# Editing a minibinder against an Elsinoe PWI domain-containing protein

Target, a PWI domain-containing protein from Elsinoe: MPPIITSVDQKLLRDTKFPAEFSRKVDTGKINVPVIKNWAAAEVSKLLGFEDDVVIGMLFDLLEGDKHPNIKVLQLQLTGFLGDDAKCFCQQLWNLCLSAQDSETGVPQQLLEAKKAELRQERV

Starting minibinder: MSKLRKWLIGLIKLRFERGLKILGKVAEKKNLSPEEFAKYANELKEIAIEAIEALEKAEEEDAKAVYKFYAKKFKDFEEFLKEIADSN

The two are predicted to dock like this:
């Protein structure tokens, strides 16, 4: 049966309560997409316990496929095999995208703060 | 059935769908006959059925290894399809 991308149930999409922030638009032209992709691939692989190119490809298709990604559709797709972990992952991903969009560099503030903390440590 | 095995079966289904998408592109590029298309689609289906049955029977500690074995079978068949697309 055909379509991967369109098999998300429209009734389920309508009936699911999503976090309020999912209604904010993200413009991928305003974010450092490679940075978000690296985080997303690492985080989903941690949830699965291994790297899987199909899942990583689904994430990359979201971030590179549209100027305005549809996080609600992604959550429903991921819920089909990640269950409740999909919600938490998608909230984290979207918050990073929103933070990146509001930054001057396109890099999420959360990741900038983590990098600053890392750099404050002396190398020994 | 365990949460992990359900996730892995879901991934097998996604791999089947990706395989059909690749087959569709190859069929268009090489003008595959309906018989050729059906043959390759059935091969993808057989891999998926075999994988799902194996995952349903697998012990929890073996599930990831079983999945990876079939993930490789899907990838190998996808490479075969791409080689057809690149042939003259």
């Amino acid at each position: 049966m055909p379509p991967i991308i369109t098999s998300v149930d429209q009734k389920l999409l309508r009936d699911t309560k999503f976090p309020a922030e999912f209604s904010r638009k993200v413009d991928t032209g305003k974010i450092n997409v490679p940075v978000i992709k690296n985080w997303a691939a690492a985080e989903v692989s941690k949830l699965l316990g291994f790297e899987d190119d199909v899942v990583i490809g689904m994430l990359f298709d979201l971030l590179e496929g549209d100027k305005h990604p549809n996080i609600k559709v992604l959550q429903l797709q991921l819920t089909g095999f990640l269950g409740d972990d999909a919600k938490c992952f998608c909230q984290q991903l979207w918050n990073l995208c929103l933070s990146a969009q509001d930054s001057e560099t396109g890099v999420p503030q959360q990741l900038l703060e983590a990098k600053k903390a890392e750099l404050r440590q002396e190398r020994v | 059935m365990s949460k992990l095995r359900k996730w892995l079966i879901g991934l097998i289904k996604l791999r089947f769908e990706r395989g059909l998408k690749i087959l569709g592109k190859v069929a268009e590029k090489k003008n595959l006959s309906p018989e050729e298309f059906a043959k390759y689609a059935n091969e993808l289906k057989e891999i998926a059925i075999e994988a799902i049955e194996a995952l349903e029977k697998a012990e929890e500690e073996d599930a990831k290894a079983v999945y990876k074995f079939y993930a490789k079978k899907f990838k190998d068949f996808e490479e075969f399809l791409k080689e057809i697309a690149d042939s003259n």

Every structure and every change in binding described here comes from prediction, not experiment.

## L14F/R15H/I49E

What happens when the starting binder takes L14F/R15H/I49E? Computed binding drops sharply. In the starting design, binder Leu14 rests against target Val54 and Phe81, and Arg15 forms salt bridges with target Asp52 and Asp53. Binder Ile49, in helix 2, has no stable contact. Mostly neutral histidine would be a poor substitute in those bridges, but the variant cannot be placed reliably, so the cause stays open.

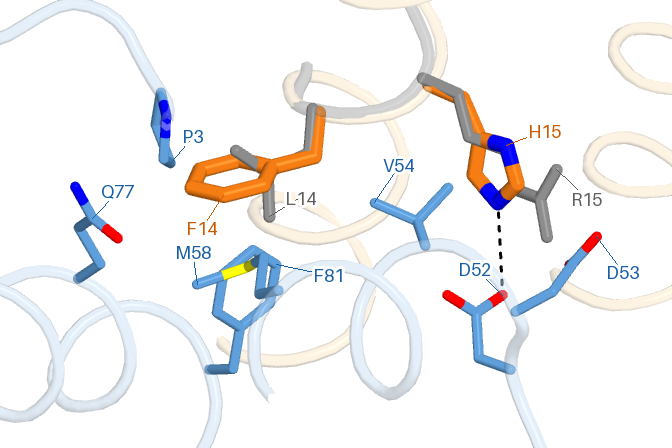
L14F and R15H, with old side chains in gray, new ones in orange, and target residues including Asp52, Asp53, Val54 and Phe81 in blue. Throughout, dashed lines are the polar contacts of just the one model drawn; the text follows the consensus of the predictions, so the two can differ.

## L14Y/R15L/Y67F

How does L14Y/R15L/Y67F fare? It underperforms the starting design badly in silico, again without a trustworthy binding position. In the binder, Leu15 cannot form salt bridges, Phe67 lacks the hydroxyl that Tyr67 offers target Asp52, and Tyr14 brings a polar group to a hydrophobic spot. Any of these could contribute.

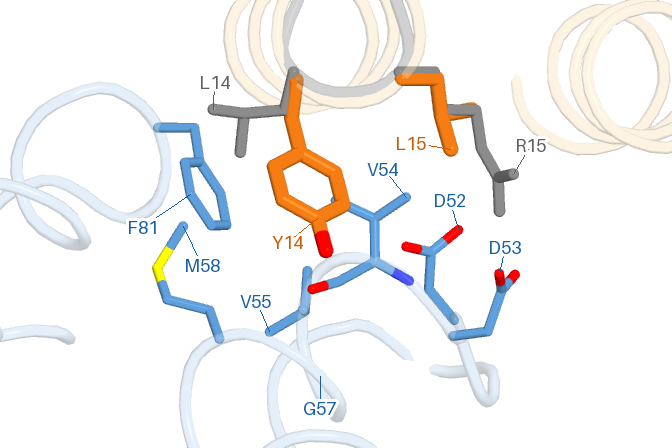
L14Y and R15L laid onto the earlier design's pose, near target Asp52, Asp53, Val54 and Phe81.

## R18I/K64H/K75E

What about R18I/K64H/K75E, spanning helices 1 and 3? Computed binding falls steeply, and no dependable pose emerges. Binder Arg18 and Lys75 originally pair with target Asp53, while Lys64 lies along target Phe50. Removing one positive charge and reversing the other plausibly makes that aspartate an unwelcome neighbor.

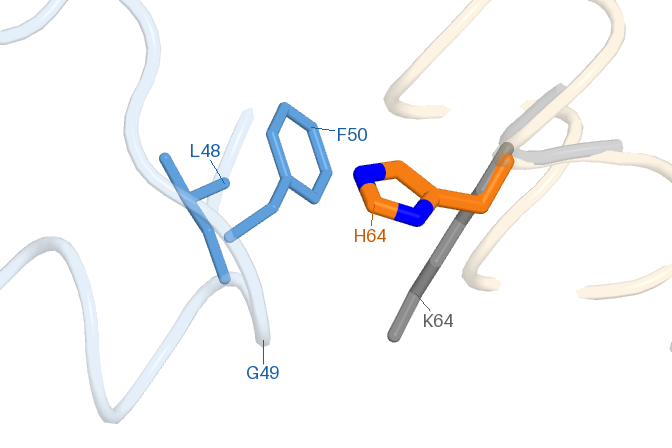
K64H beside target Leu48, Gly49 and Phe50.

## L14F/K64A/K75Q

Does L14F/K64A/K75Q help or hurt? The variant underperforms by a wide margin in silico. Alanine at binder position 64 has little reach toward target Phe50, and Gln75 has no charge to offer target Asp53. With the placement uncertain, these likely losses cannot be separated from the effect of Phe14.

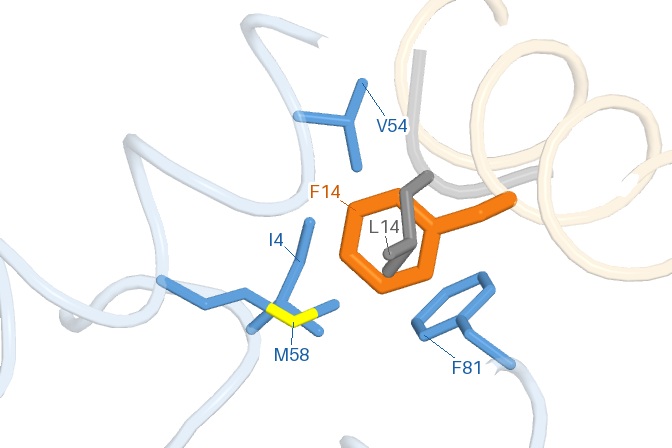
L14F among target Ile4, Val54, Met58 and Phe81.

## K3R/L11F/R15G

Where does K3R/L11F/R15G leave the binder? Computed binding goes far down, with no credible pose, so the start remains the working design. Arginine keeps the charge that binder Lys3 presents to target Asp85. However, a ring may crowd the space Leu11 occupies against target Val55 and Phe81, and Gly15 both gives up the salt bridges and may loosen helix 1.

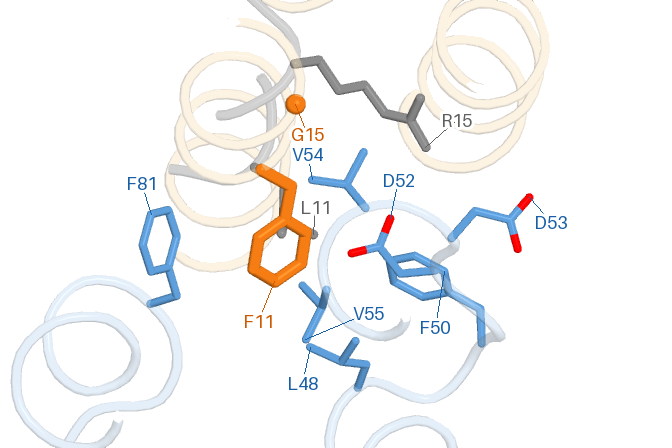
L11F and R15G near target Phe50, Asp52, Asp53, Val55 and Phe81.

## W7M/L14F/R15H

What does W7M/L14F/R15H do? It outperforms the start in silico and becomes the working design. Binder Trp7 touched target Phe81 and Leu82 and hydrogen-bonded to the Phe81 backbone, whereas flexible Met7 settles against Leu48 and Phe81. Binder Phe14 keeps target Val54 and Phe81 and adds Met58. His15 retains only Val54, and the salt bridges from binder positions 15 and 18 disappear.

Better hydrophobic fit appears to outweigh the lost charge pairs. The first variant also carried L14F/R15H, so the pair's value seems to depend on having Met7, keeping Ile49, or both.

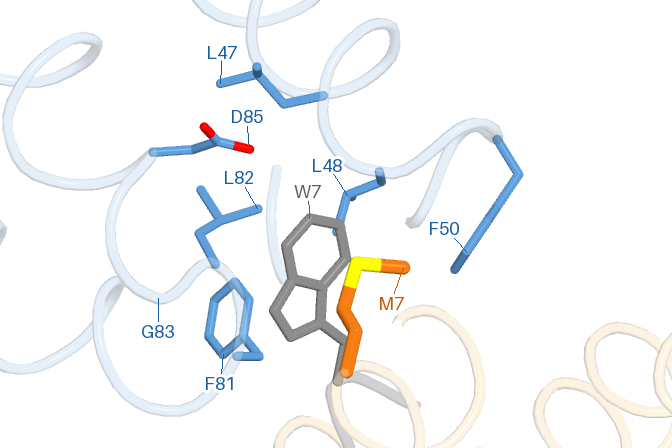
W7M among target Leu48, Phe50, Phe81 and Leu82.

## E78T/F80K

Can E78T/F80K, in helix 3, make a difference? Computed binding goes up, and both edits are carried forward. Neither position holds a lasting target contact before or after. Elsewhere, binder Leu11 gains target Phe50 and binder Phe14 gains target Val55. The edits may subtly adjust how the helices sit, though the contacts do not reveal how.

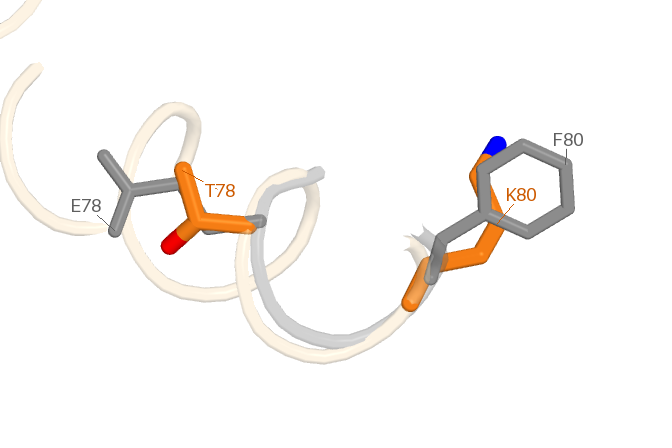
E78T and F80K, with no target residue near enough to draw.

## M7Y/F14L/H15R

How does M7Y/F14L/H15R compare? It greatly underperforms the working design in silico. Binder Tyr7 hydrogen-bonds to target Asp85 and the Leu82 backbone, and Arg15 recovers its bridges to Asp52 and Asp53. Yet position 7 loses target Phe50, and the smaller Leu14 loses target Val55. The added polar bonds apparently cannot compensate for the altered hydrophobic fit.

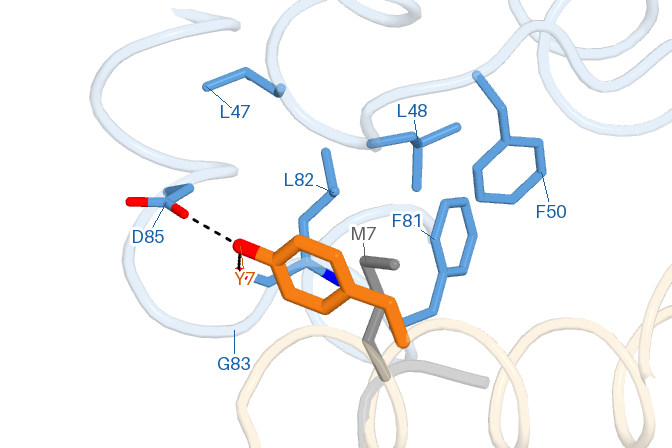
M7Y near target Leu48, Phe50, Phe81, Leu82 and Asp85.

## I49E/A51G/D76K

What follows from I49E/A51G/D76K? Computed binding goes down. None of these binder positions engages the target consistently in either form, and the one contact lost is between binder Lys75 and target Val54, which explains little. Glycine in helix 2, or a charge replacing isoleucine, might unsettle the binder's fold.

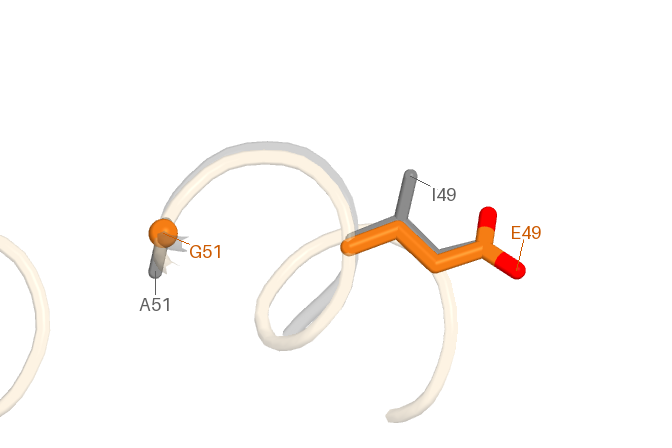
I49E and A51G, with no target residue within drawing range.

## L8F/D76K

And if D76K comes with L8F, as L8F/D76K? This variant underperforms in silico. Binder Phe8 touches target Phe50 just as Leu8 did, and position 76 stays off the interface. However, binder Met7 and Leu11 both lose Phe50, and Lys75 loses target Val54. The larger ring may keep its neighbors away from Phe50, although D76K could share the cost.

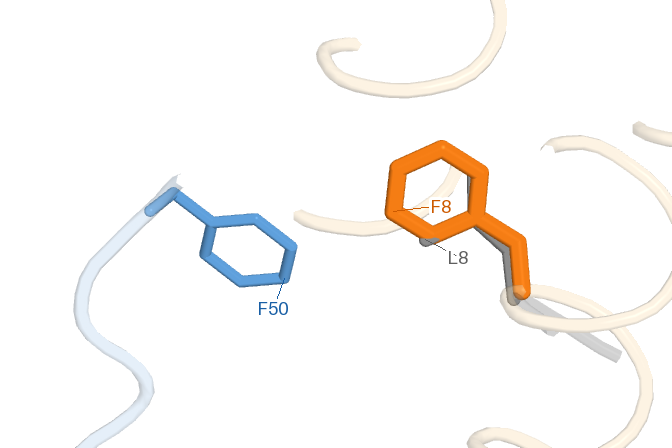
L8F beside target Phe50.

## M7R/H15R

What is the effect of the arginine pair M7R/H15R? Computed binding declines. Binder Arg7 bridges to target Asp85 and hydrogen-bonds to the Leu47 and Phe81 backbones, but gives up Leu48 and Phe50. Arg15 again pairs with target Asp52 and Asp53. The binder shifts, and its Phe14 loses target Val55. Once more, polar bonds seem a poor trade for hydrophobic contact.

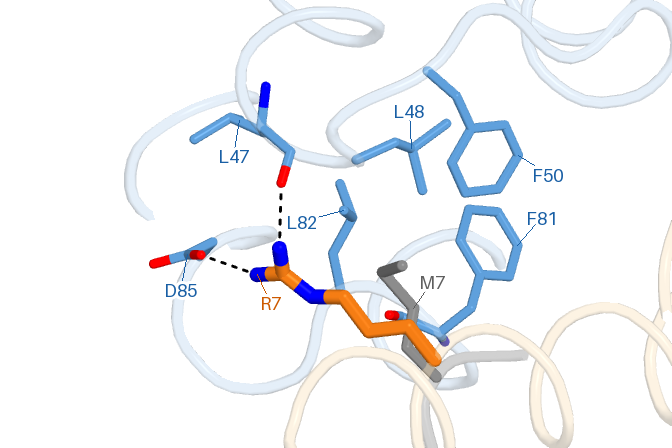
M7R near target Leu47, Leu48, Phe50, Phe81 and Asp85.

## F14R/R18H/F37M

How does the binder respond to F14R/R18H/F37M? In silico it underperforms severely. Where binder Phe14 covered target Val54, Val55, Met58 and Phe81, Arg14 keeps only Val54, and the binder adopts another pose. His18 trades Val54 for a faint touch of target Asp53, and position 37 loses its marginal contact with target Met1. A charge facing the hydrophobic patch is the likeliest problem.

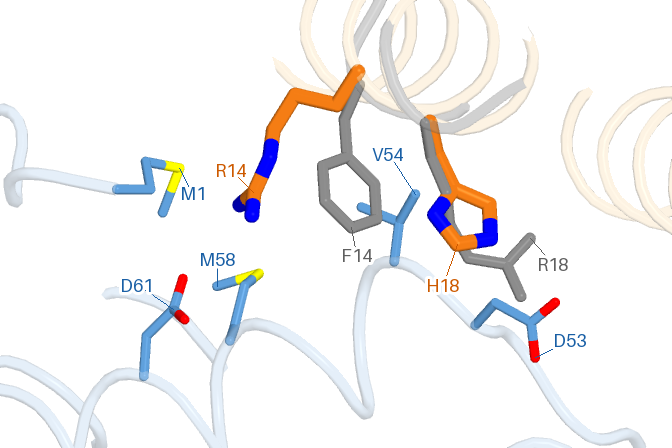
F14R and R18H, with the old binder laid onto the new pose, near target Asp53, Val54 and Met58.

## L11S/F14L/K75M

What comes of L11S/F14L/K75M? Computed binding plunges, and the binder docks differently. Its small, polar Ser11 keeps target Phe81 but loses Phe50. Leu14 holds Val54 but leaves the rest of its patch for target Ile4 and Ile5. Met75 lies against target Phe50, Glu51 and Asp53, with no salt bridge. Shrinking both central side chains probably weakens the anchoring of helix 1.

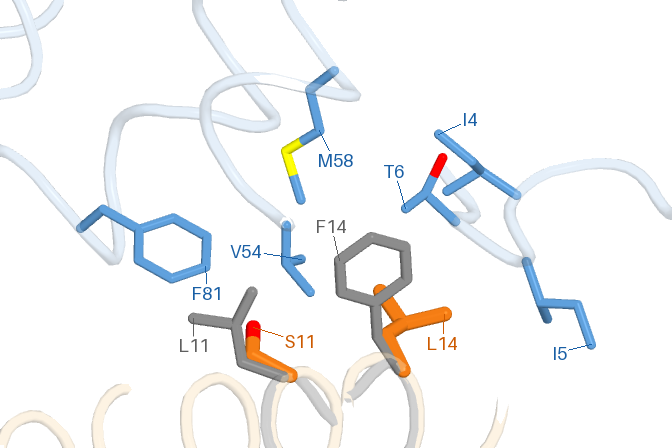
F14L and L11S, with the old binder laid onto the new pose, near target Ile4, Ile5, Val54 and Phe81.

## K3E/F14L/F37N

Which way does K3E/F14L/F37N move the prediction? Computed binding goes down a long way. The pose shifts, leaving binder Leu14 with only target Ile4 and Val54. Binder Glu3 and Asn37 lose what were already tenuous contacts with target Asp85 and Met1, respectively. Every variant that restores Leu14 has done much worse, suggesting that the ring matters, though F14L never appears alone.

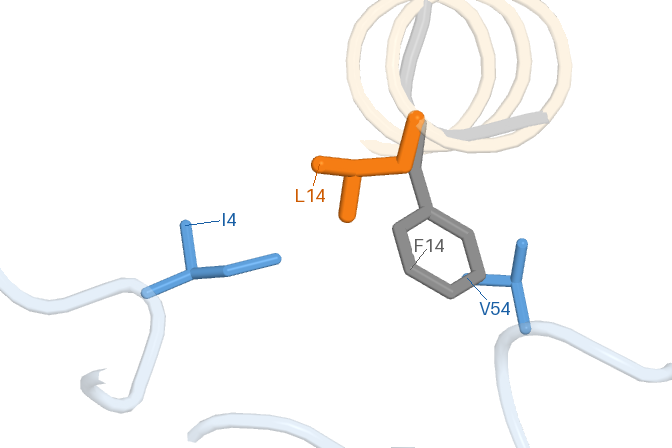
F14L, with the old binder laid onto the new pose, beside target Ile4 and Val54.

## M1P/M7K/K21Q

How does M1P/M7K/K21Q turn out? The variant underperforms heavily in silico. Binder Lys7 touches target Leu48 and hydrogen-bonds to the Leu47 and Leu48 backbones, but abandons Phe50 and Phe81. Binder Gln21 meets target Ile4 as lysine did, and position 1, in a loop, stays clear of the target. Losing methionine's contact with the aromatic rings is the most plausible cause.

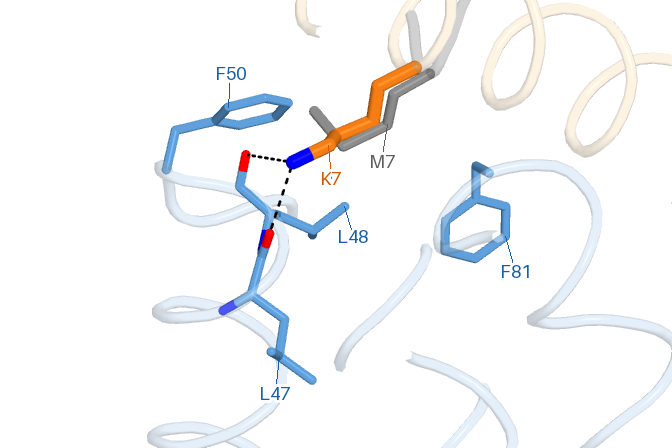
M7K among target Leu47, Leu48, Phe50 and Phe81.

## R18V/K21Q/F77V

What happens with R18V/K21Q/F77V? Computed binding rises, making this the working design. Binder Val18 maintains the contact with target Val54 using a compact, nonpolar side chain. Gln21 stays against target Ile4 and now hydrogen-bonds to the Ile5 backbone, while binder His15 gains a hydrogen bond to target Asp52. Position 77 has no persistent contact before or after.

These bonds may help because they come without sacrificing the hydrophobic center, but no single edit can be credited. Binder Lys75 loses target Val54 here too, so that contact looks dispensable.

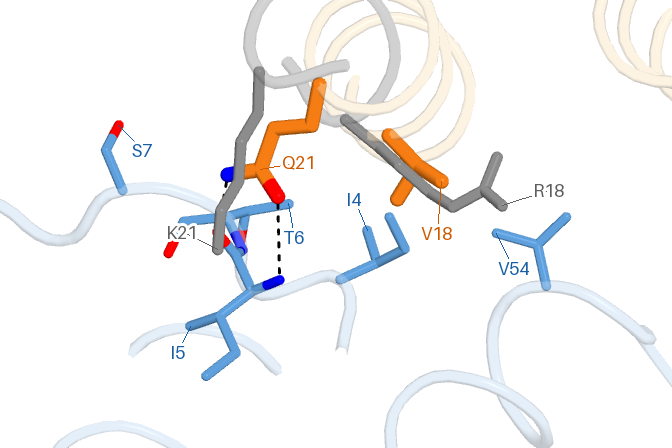
K21Q and R18V near target Ile4, Ile5, Thr6 and Val54.

## G10T/L11V/K64F

Does G10T/L11V/K64F change the picture? Computed binding falls dramatically, and the variant has no reliable placement. In the working design, binder Gly10 just grazes target Gly80 and Phe81, Leu11 nestles among Leu48, Phe50 and Phe81, and Lys64 flanks Phe50. Threonine may not fit the gap, valine may be too short, and a ring at position 64 may crowd Phe50.

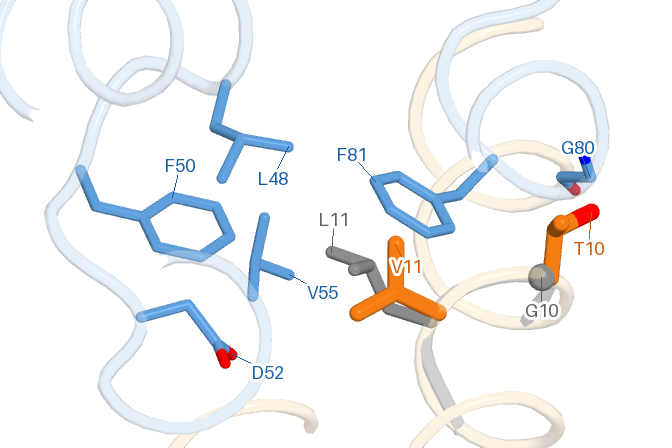
L11V and G10T laid onto the earlier design's pose, near target Leu48, Phe50, Gly80 and Phe81.

## L8F/F37Y

How does L8F/F37Y do? It underperforms the working design in silico and is not kept. Binder position 37 makes no regular target contact with either ring. Phe8 still touches target Phe50, but binder Met7 loses it. Both L8F variants show this loss, which supports the idea that extra bulk here displaces a useful neighbor.

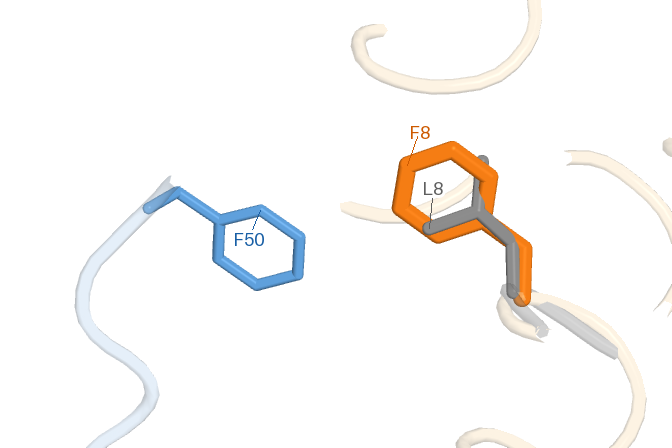
L8F next to target Phe50.

## The resulting design

The best design overall combines W7M/L14F/R15H, E78T/F80K and R18V/K21Q/F77V. It far outperforms the start in silico, and its interface is predicted with confidence.

Final sequence: MSKLRKMLIGLIKFHFEVGLQILGKVAEKKNLSPEEFAKYANELKEIAIEAIEALEKAEEEDAKAVYKFYAKKFKDVTEKLKEIADSN

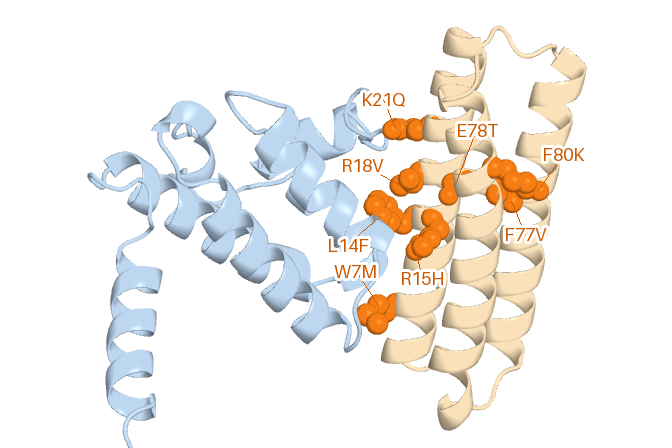
The final complex, with the target in pale blue, the binder in pale orange, and side chains that differ from the start as orange spheres.

## What this target wants from a binder

The predictions favor a well-fitted hydrophobic face on binder helix 1. Flexible Met7 and medium-sized Leu11 cover target Leu48, Phe50 and Phe81, with Leu8 alongside Phe50. Aromatic Phe14 spans target Val54, Val55, Met58 and Phe81, and Val18 extends the cover over Val54. Further along, binder Gln21, Ile22 and Lys25 meet Ile4 in the target's N-terminal loop, with Gln21 and Lys25 also bonding to that loop's backbone.

Around this face, the favored design uses long or polar side chains. Binder Lys64, Tyr67 and Lys68 flank target Phe50, while His15 and Tyr67 hydrogen-bond to target Asp52. Binder Lys75 pairs with target Asp53, and Lys3 with Asp85.

The predictions argue against charge at binder positions 7 and 14, a large ring at 7 or 8, smaller side chains at 11 or 14, and replacing Lys64 or Lys75. These edits came in combinations, so each warning is an inference, and positions away from the interface can also move the result either way. Above all, the modelled complexes favor keeping the hydrophobic fit intact over trading it for extra salt bridges.